# Minibinder variants against a Cytophagales restriction endonuclease

The target is a restriction endonuclease from Cytophagales: MLAETRSKISYEDVLANVIENIKKQGYENIRADLSDYEAPHQLTGKTNDINFTPDVTAEKNEGKAYFEISTKMDQPNELINKWKLLEMLAQMKNGKFQIFVPHGHMKFTQELIKDHNINAELVKL

The starting binder is: MSEEEREKYIKKQARIWALLAYLFLELEGIPIPFNKLLSAFYEGFSKYGVEGFLKKLEEASKKSPKLYKLFKRFMKFSKKKLESEQ

Modelled complex:
Amino acid sequence: MLAETRSKISYEDVLANVIENIKKQGYENIRADLSDYEAPHQLTGKTNDINFTPDVTAEKNEGKAYFEISTKMDQPNELINKWKLLEMLAQMKNGKFQIFVPHGHMKFTQELIKDHNINAELVKL
Amino acid sequence: MSEEEREKYIKKQARIWALLAYLFLELEGIPIPFNKLLSAFYEGFSKYGVEGFLKKLEEASKKSPKLYKLFKRFMKFSKKKLESEQ
């Protein structure tokens, strides 16, 4: 069974794990790109210059929270801009911004948020 | 409001406005490091208050028609973001 811990985990499998985790945190009205859920809202409003969709959104105590899945990538510039937008929204609404980190991706994630000064709670999967 | 509460408010506002400025400037193709924007807004908001510093930025931008146009677009972008995400 060692191969299961080293196999590729599909995005949908990771989403399911995130949703289970945030349900245990007490979040409701969950939106995600899975067949049983409504898709998250795009964040750009009516401007055509920034079009970001969070991986998961949910609500708790009438506050909104934004949840992202971090996987290594070579060109993270758009991800940095997305995470800065999500942090901004969380700050404005007194909500939460959490980044879920699958096995093997924590160093990439920690360095990225440190180097770009992003306030987010990191959650290990 | 206590001094601690005012400092927390100023830090939060400076971070929000620095994030707005960073995102706007990325769209305009004028990248400025986020930490420089954060420091500028924090120092400005601390000295003049949020509205006071924004007014000083507007007055400074009037030295150049290009800067004033950029400032007006920044404020339009920022107000839209601050209200449309509610």

All structures and effects on binding are computed rather than measured, with each outcome judged from a predicted interface.

## Along the binder's first two helices

What does p.Arg15Asn + p.Leu27Phe do to the starting binder? The pair gives a predicted loss. In helix 1, a long cation becomes a short amide and a leucine becomes aromatic. Neither design is placed reliably on the target, so contacts cannot explain the difference. The start remains the working design.

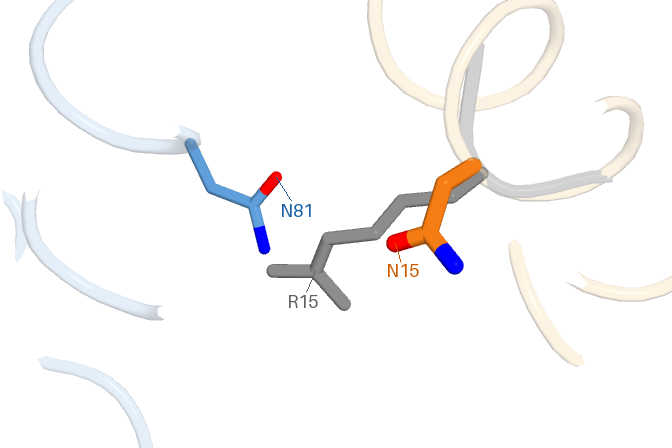
The binder's p.Arg15Asn edit is overlaid near target Asn81, with the old side chain gray, the new one orange and the target blue. The close-ups each come from a single predicted structure, whose polar contacts are dashed; a bond that most other predictions lack is treated as absent in the text.

How does p.Asn35His + p.Glu85Phe compare? It is expected to hurt. The binder gains an imidazole ring in helix 2 and trades an acid for a hydrophobic ring in its C-terminal loop. Its position remains uncertain, and neither edit can be blamed alone.

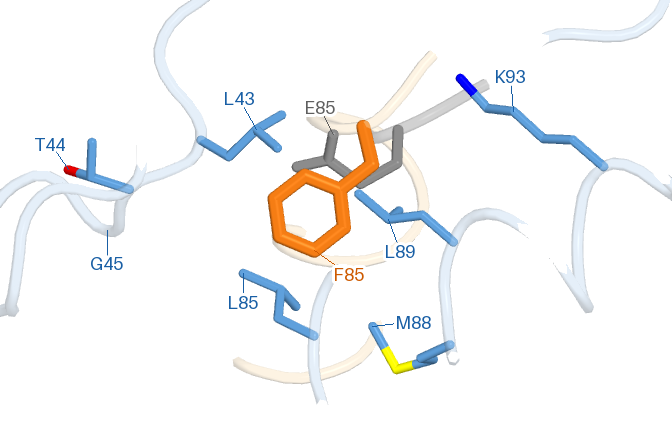
The p.Glu85Phe edit is shown with target Leu43, Thr44, Gly45, Leu85, Met88, Leu89 and Lys93.

What comes of p.Lys12Leu + p.Leu20Ile? A loss is predicted. One edit removes a positive charge from binder helix 1, while the other moves a side-chain branch closer to its backbone. There is no dependable model of the complex to show which matters.

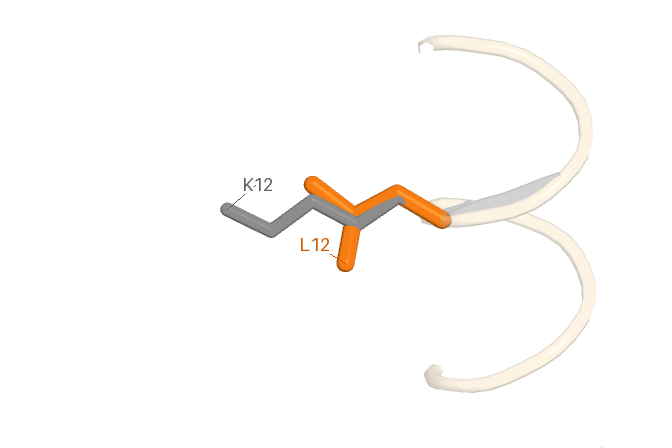
An overlay shows p.Lys12Leu, with no target residue near enough to draw.

Does p.Leu19Phe help or hurt? It is expected to hurt. This site in binder helix 1 stays hydrophobic but must accommodate a larger, flatter side chain. Shape may be the problem, although the binding geometry is too uncertain to say.

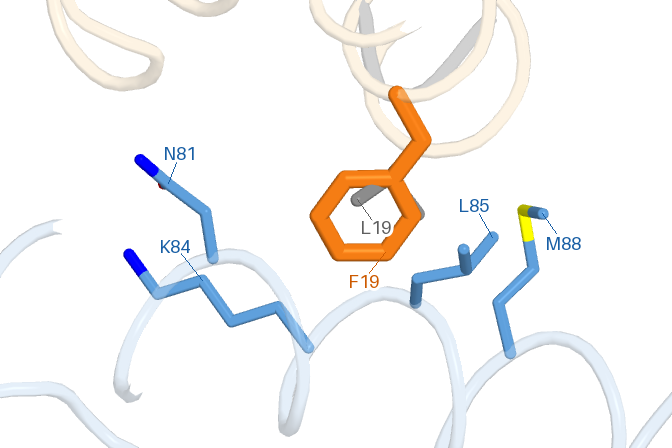
The p.Leu19Phe edit is overlaid beside target Asn81, Lys84, Leu85 and Met88.

How does p.Arg15Tyr fare? The result is a predicted loss, with the binder's placement still unsettled. Tyrosine can donate a hydrogen bond from helix 1, but it lacks arginine's charge and flexible reach.

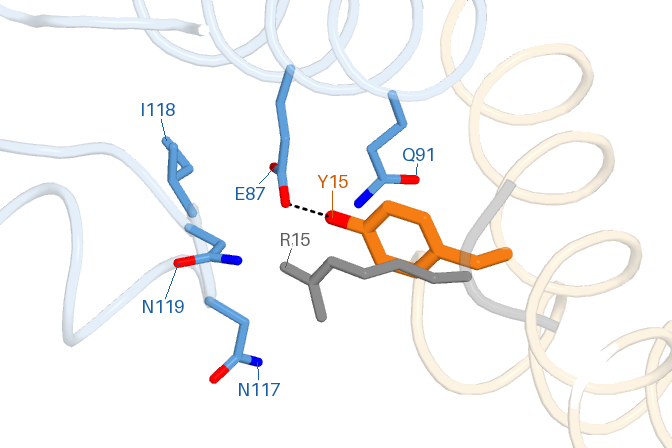
Target Glu87, Gln91, Asn117, Ile118 and Asn119 are drawn around p.Arg15Tyr.

What follows from p.Lys12Thr + p.Glu26Tyr? Predicted binding is about the same. Binder helix 1 gives up one charge of each sign for two hydroxyl-bearing side chains, without settling into a clear binding mode. The edits could be neutral or could offset each other, and neither is kept.

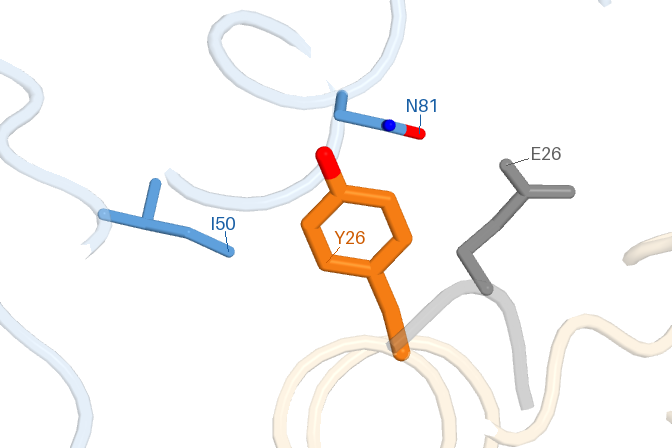
The p.Glu26Tyr edit appears with target Ile50 and Asn81.

What is the effect of p.Leu20Trp? It brings a predicted loss. Tryptophan offers more hydrophobic surface on binder helix 1, but its rigid double ring needs much more room. Crowding is only a guess, since no contacts can be trusted here.

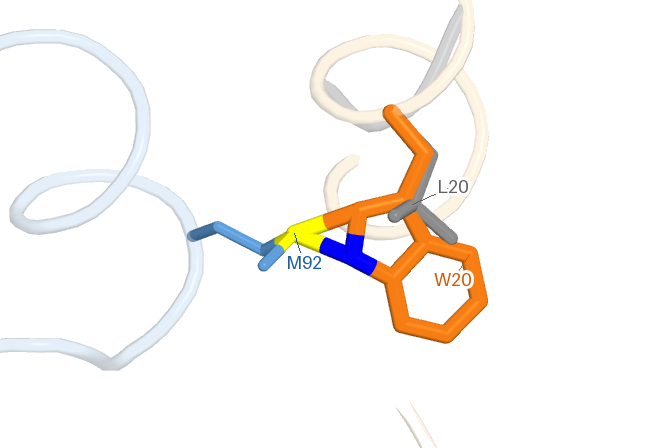
An overlay places p.Leu20Trp beside target Met92.

How does the binder respond to p.Leu27Tyr? The edit is expected to hurt. It puts an aromatic ring with a polar tip near the end of helix 1, and the way the two proteins meet remains unresolved.

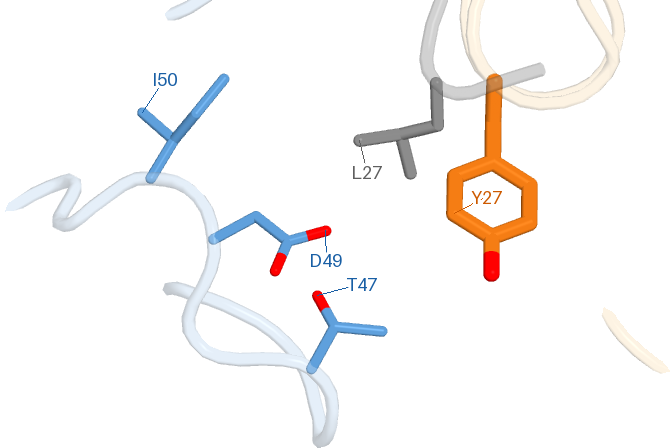
The p.Leu27Tyr edit is drawn with target Thr47, Asp49 and Ile50.

And p.Leu27Ile, at the same site? This too is a predicted loss. Isoleucine matches leucine in size, but it branches at the beta carbon and suits a helix somewhat less well. Leucine's particular shape may matter, though no reliable contacts support that inference.

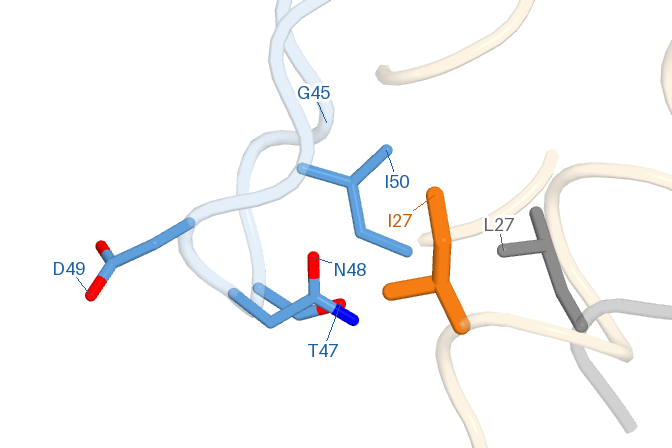
Target Gly45, Thr47, Asn48, Asp49 and Ile50 accompany p.Leu27Ile.

Where does p.Tyr22Ile lead? It leads to a predicted loss. Binder helix 1 loses both a broad ring and a hydroxyl group, and the uncertain complex cannot separate their contributions.

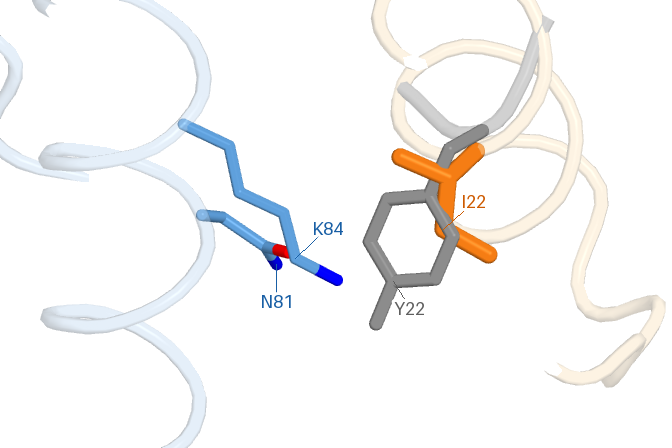
The p.Tyr22Ile edit is shown near target Asn81 and Lys84.

What does p.Asn35Phe do in binder helix 2? It is expected to hurt. Asparagine's side chain can donate and accept hydrogen bonds, whereas phenylalanine mainly offers nonpolar surface. The binder still has no well-defined place on the target.

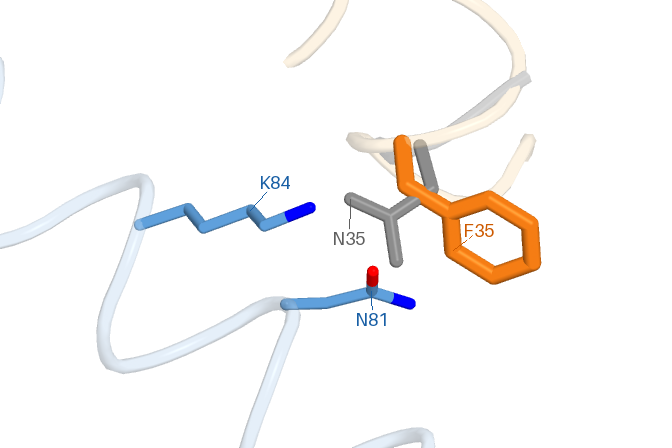
An overlay shows p.Asn35Phe with target Asn81 and Lys84.

## Across binder helices 1, 2 and 4

How does p.Arg15Leu + p.Lys80His turn out? The prediction is a loss. Two positive binder residues are replaced, by a hydrophobic one in helix 1 and a mostly neutral one in helix 4. Their effects cannot be separated, and the contacts remain uncertain.

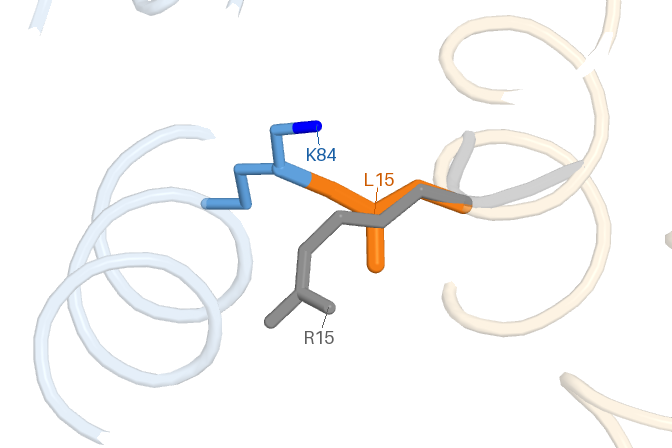
The p.Arg15Leu edit is overlaid next to target Lys84.

What about p.Leu27Arg + p.Leu38Phe? Together they are expected to hurt, so the start is still the working design. They add a charge to binder helix 1 and hydrophobic bulk to helix 2, with no trustworthy interface to account for the result.

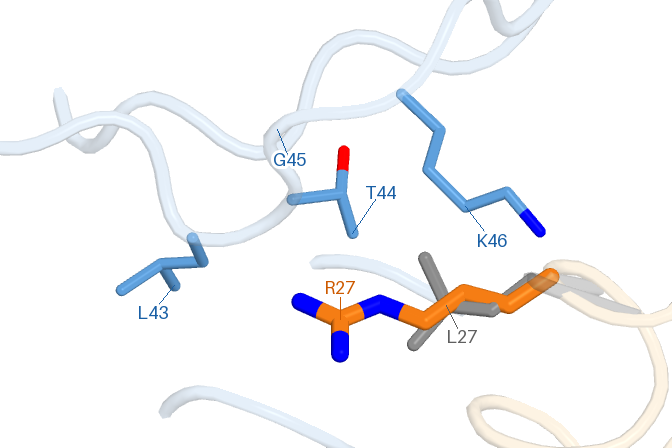
An overlay shows p.Leu27Arg with target Leu43, Thr44, Gly45 and Lys46.

What happens with p.Lys80Glu? It gives a large predicted gain and becomes the working design. The binder now has a credible position on the target, with Glu80 of its helix 4 just grazing target Lys46. So slight a contact hardly explains the size of the effect. Reversing the charge may replace repulsion from that lysine with attraction, which can act without close packing.

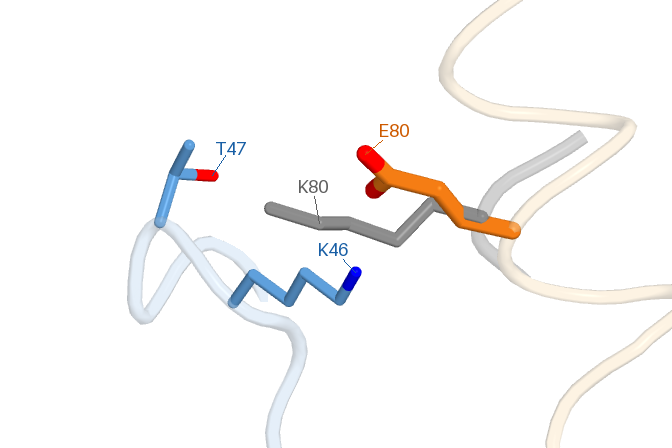
The p.Lys80Glu edit is shown beside target Lys46 and Thr47.

How does p.Leu19Arg affect this working design? A large loss is predicted, and the edit is dropped. Leu19 in binder helix 1 rests against target Lys84, Glu87 and Met88, whereas the arginine variant can no longer be placed reliably. A nearby glutamate is thus no guarantee that a cation will suit. Together with the earlier phenylalanine variant, this suggests a site for a medium-sized aliphatic side chain.

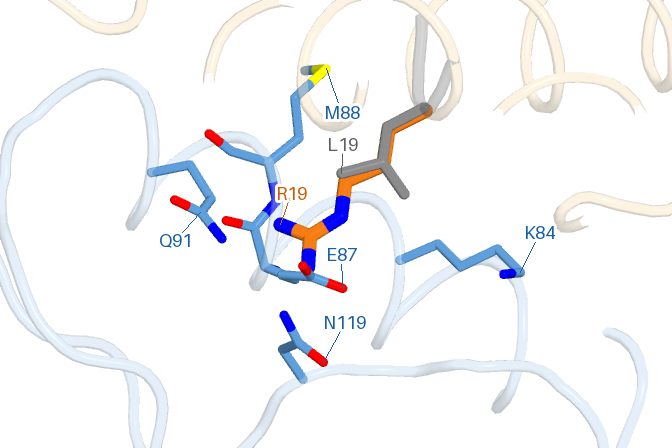
The p.Leu19Arg edit is overlaid among target Lys84, Glu87, Met88, Gln91 and Asn119.

## Binder helix 4 and the adjoining loop

What does p.Leu82Met + p.Glu85Asp change? The pair is expected to help greatly, and both edits join the working design. In binder helix 4, Met82 lies against target Met92, as leucine does before the edit. In the loop, binder Glu85 only brushes target Lys93, while Asp85 forms a salt bridge with target Lys64, hydrogen-bonds to His41 and Tyr66, and nestles against Leu43 and Tyr66.

Elsewhere, binder Ile16 gains contact with target Met88 as binder Lys81 loses it. Binder Glu80 and Lys81 also gain hydrogen bonds to the target backbone at Thr47 and Ile50, respectively. The shorter acid may position its charge better, but no variant isolates either edit, so the credit belongs to the pair.

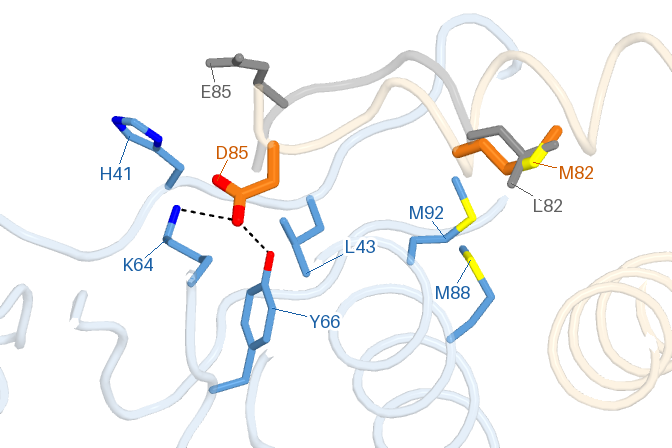
An overlay shows p.Leu82Met + p.Glu85Asp with target His41, Leu43, Lys64, Tyr66, Met88 and Met92.

Which way does p.Glu80Arg move the prediction? It produces a large predicted loss, so glutamate stays. Binder Glu80 lies against target Lys46 and hydrogen-bonds to the Thr47 backbone, while Arg80 instead forms a salt bridge with target Asp49. Binder Phe77 and Lys81 both lose their packing against target Ile50, and Lys81 loses its hydrogen bond there too. One new salt bridge apparently cannot repay these losses. As with the original lysine, a positive charge seems ill suited to this position.

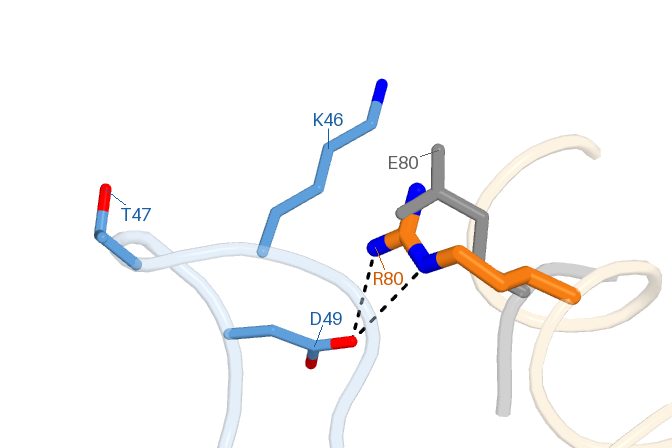
Target Lys46, Thr47 and Asp49 are drawn around p.Glu80Arg.

## Where binder helix 1 meets the target helix

What results from p.Leu23Val? It is a predicted gain and is carried forward. Binder Leu23 touches target Ile50, Asn81, Lys84 and Leu85, and the smaller valine keeps all but Ile50. Binder Lys81 also stops packing against Ile50. Lost contacts alone do not explain a gain, though a shorter side chain may let the helices sit together more comfortably.

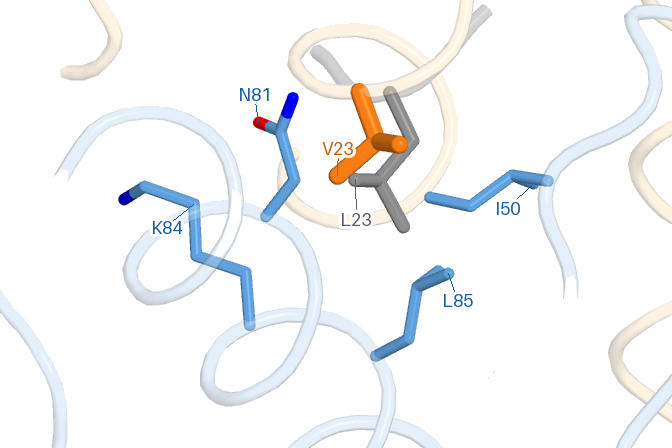
The p.Leu23Val edit appears with target Ile50, Asn81, Lys84 and Leu85.

## The whole interface

The best design carries p.Leu23Val + p.Lys80Glu + p.Leu82Met + p.Glu85Asp, a large predicted gain over the start with a confidently modelled interface.

Its sequence is: MSEEEREKYIKKQARIWALLAYVFLELEGIPIPFNKLLSAFYEGFSKYGVEGFLKKLEEASKKSPKLYKLFKRFMKFSKEKMESDQ

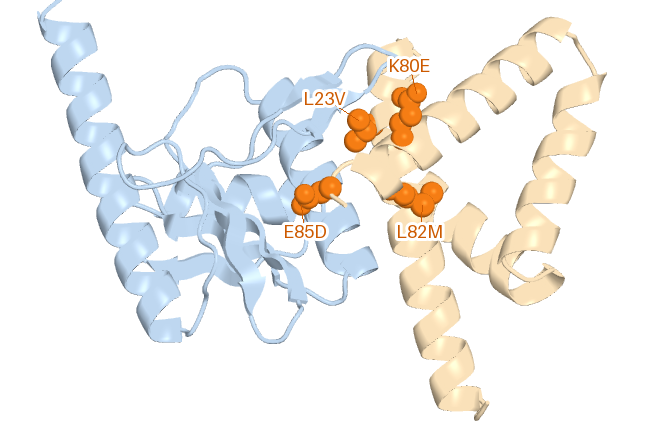
The whole complex shows the target in pale blue and the binder in pale orange, with side chains that differ from the start as orange spheres.

The predictions favor a hydrophobic face against the target helix that bears Lys84, Leu85, Met88 and Met92. Binder Ile16, Leu19, Leu20, Tyr22, Val23 and Met82 supply it. Leucine is preferred over the alternatives tried at binder positions 19 and 20, tyrosine over isoleucine at 22, and compact valine over leucine at 23. Binder Leu27 extends the packing to target Asn48 and Ile50.

Around that face, the modelled interface uses polar partners. Binder Arg15 pairs with target Glu87 and hydrogen-bonds to Asn117 and Asn119. Binder Lys12 bonds to target Gln91 and Asn94, and binder Asn35 to target Asn117. Toward the binder's C-terminus, the predictions favor acids: Glu80 beside target Lys46 and Thr47, and Asp85, tested only alongside Met82, beside target Lys64 and Tyr66.

They disfavor positive charge at binder positions 19 and 80 most clearly. Aromatic replacements at 15, 19, 20, 27 and 35 are also expected to hurt, although those comparisons come from designs whose placement on the target is uncertain.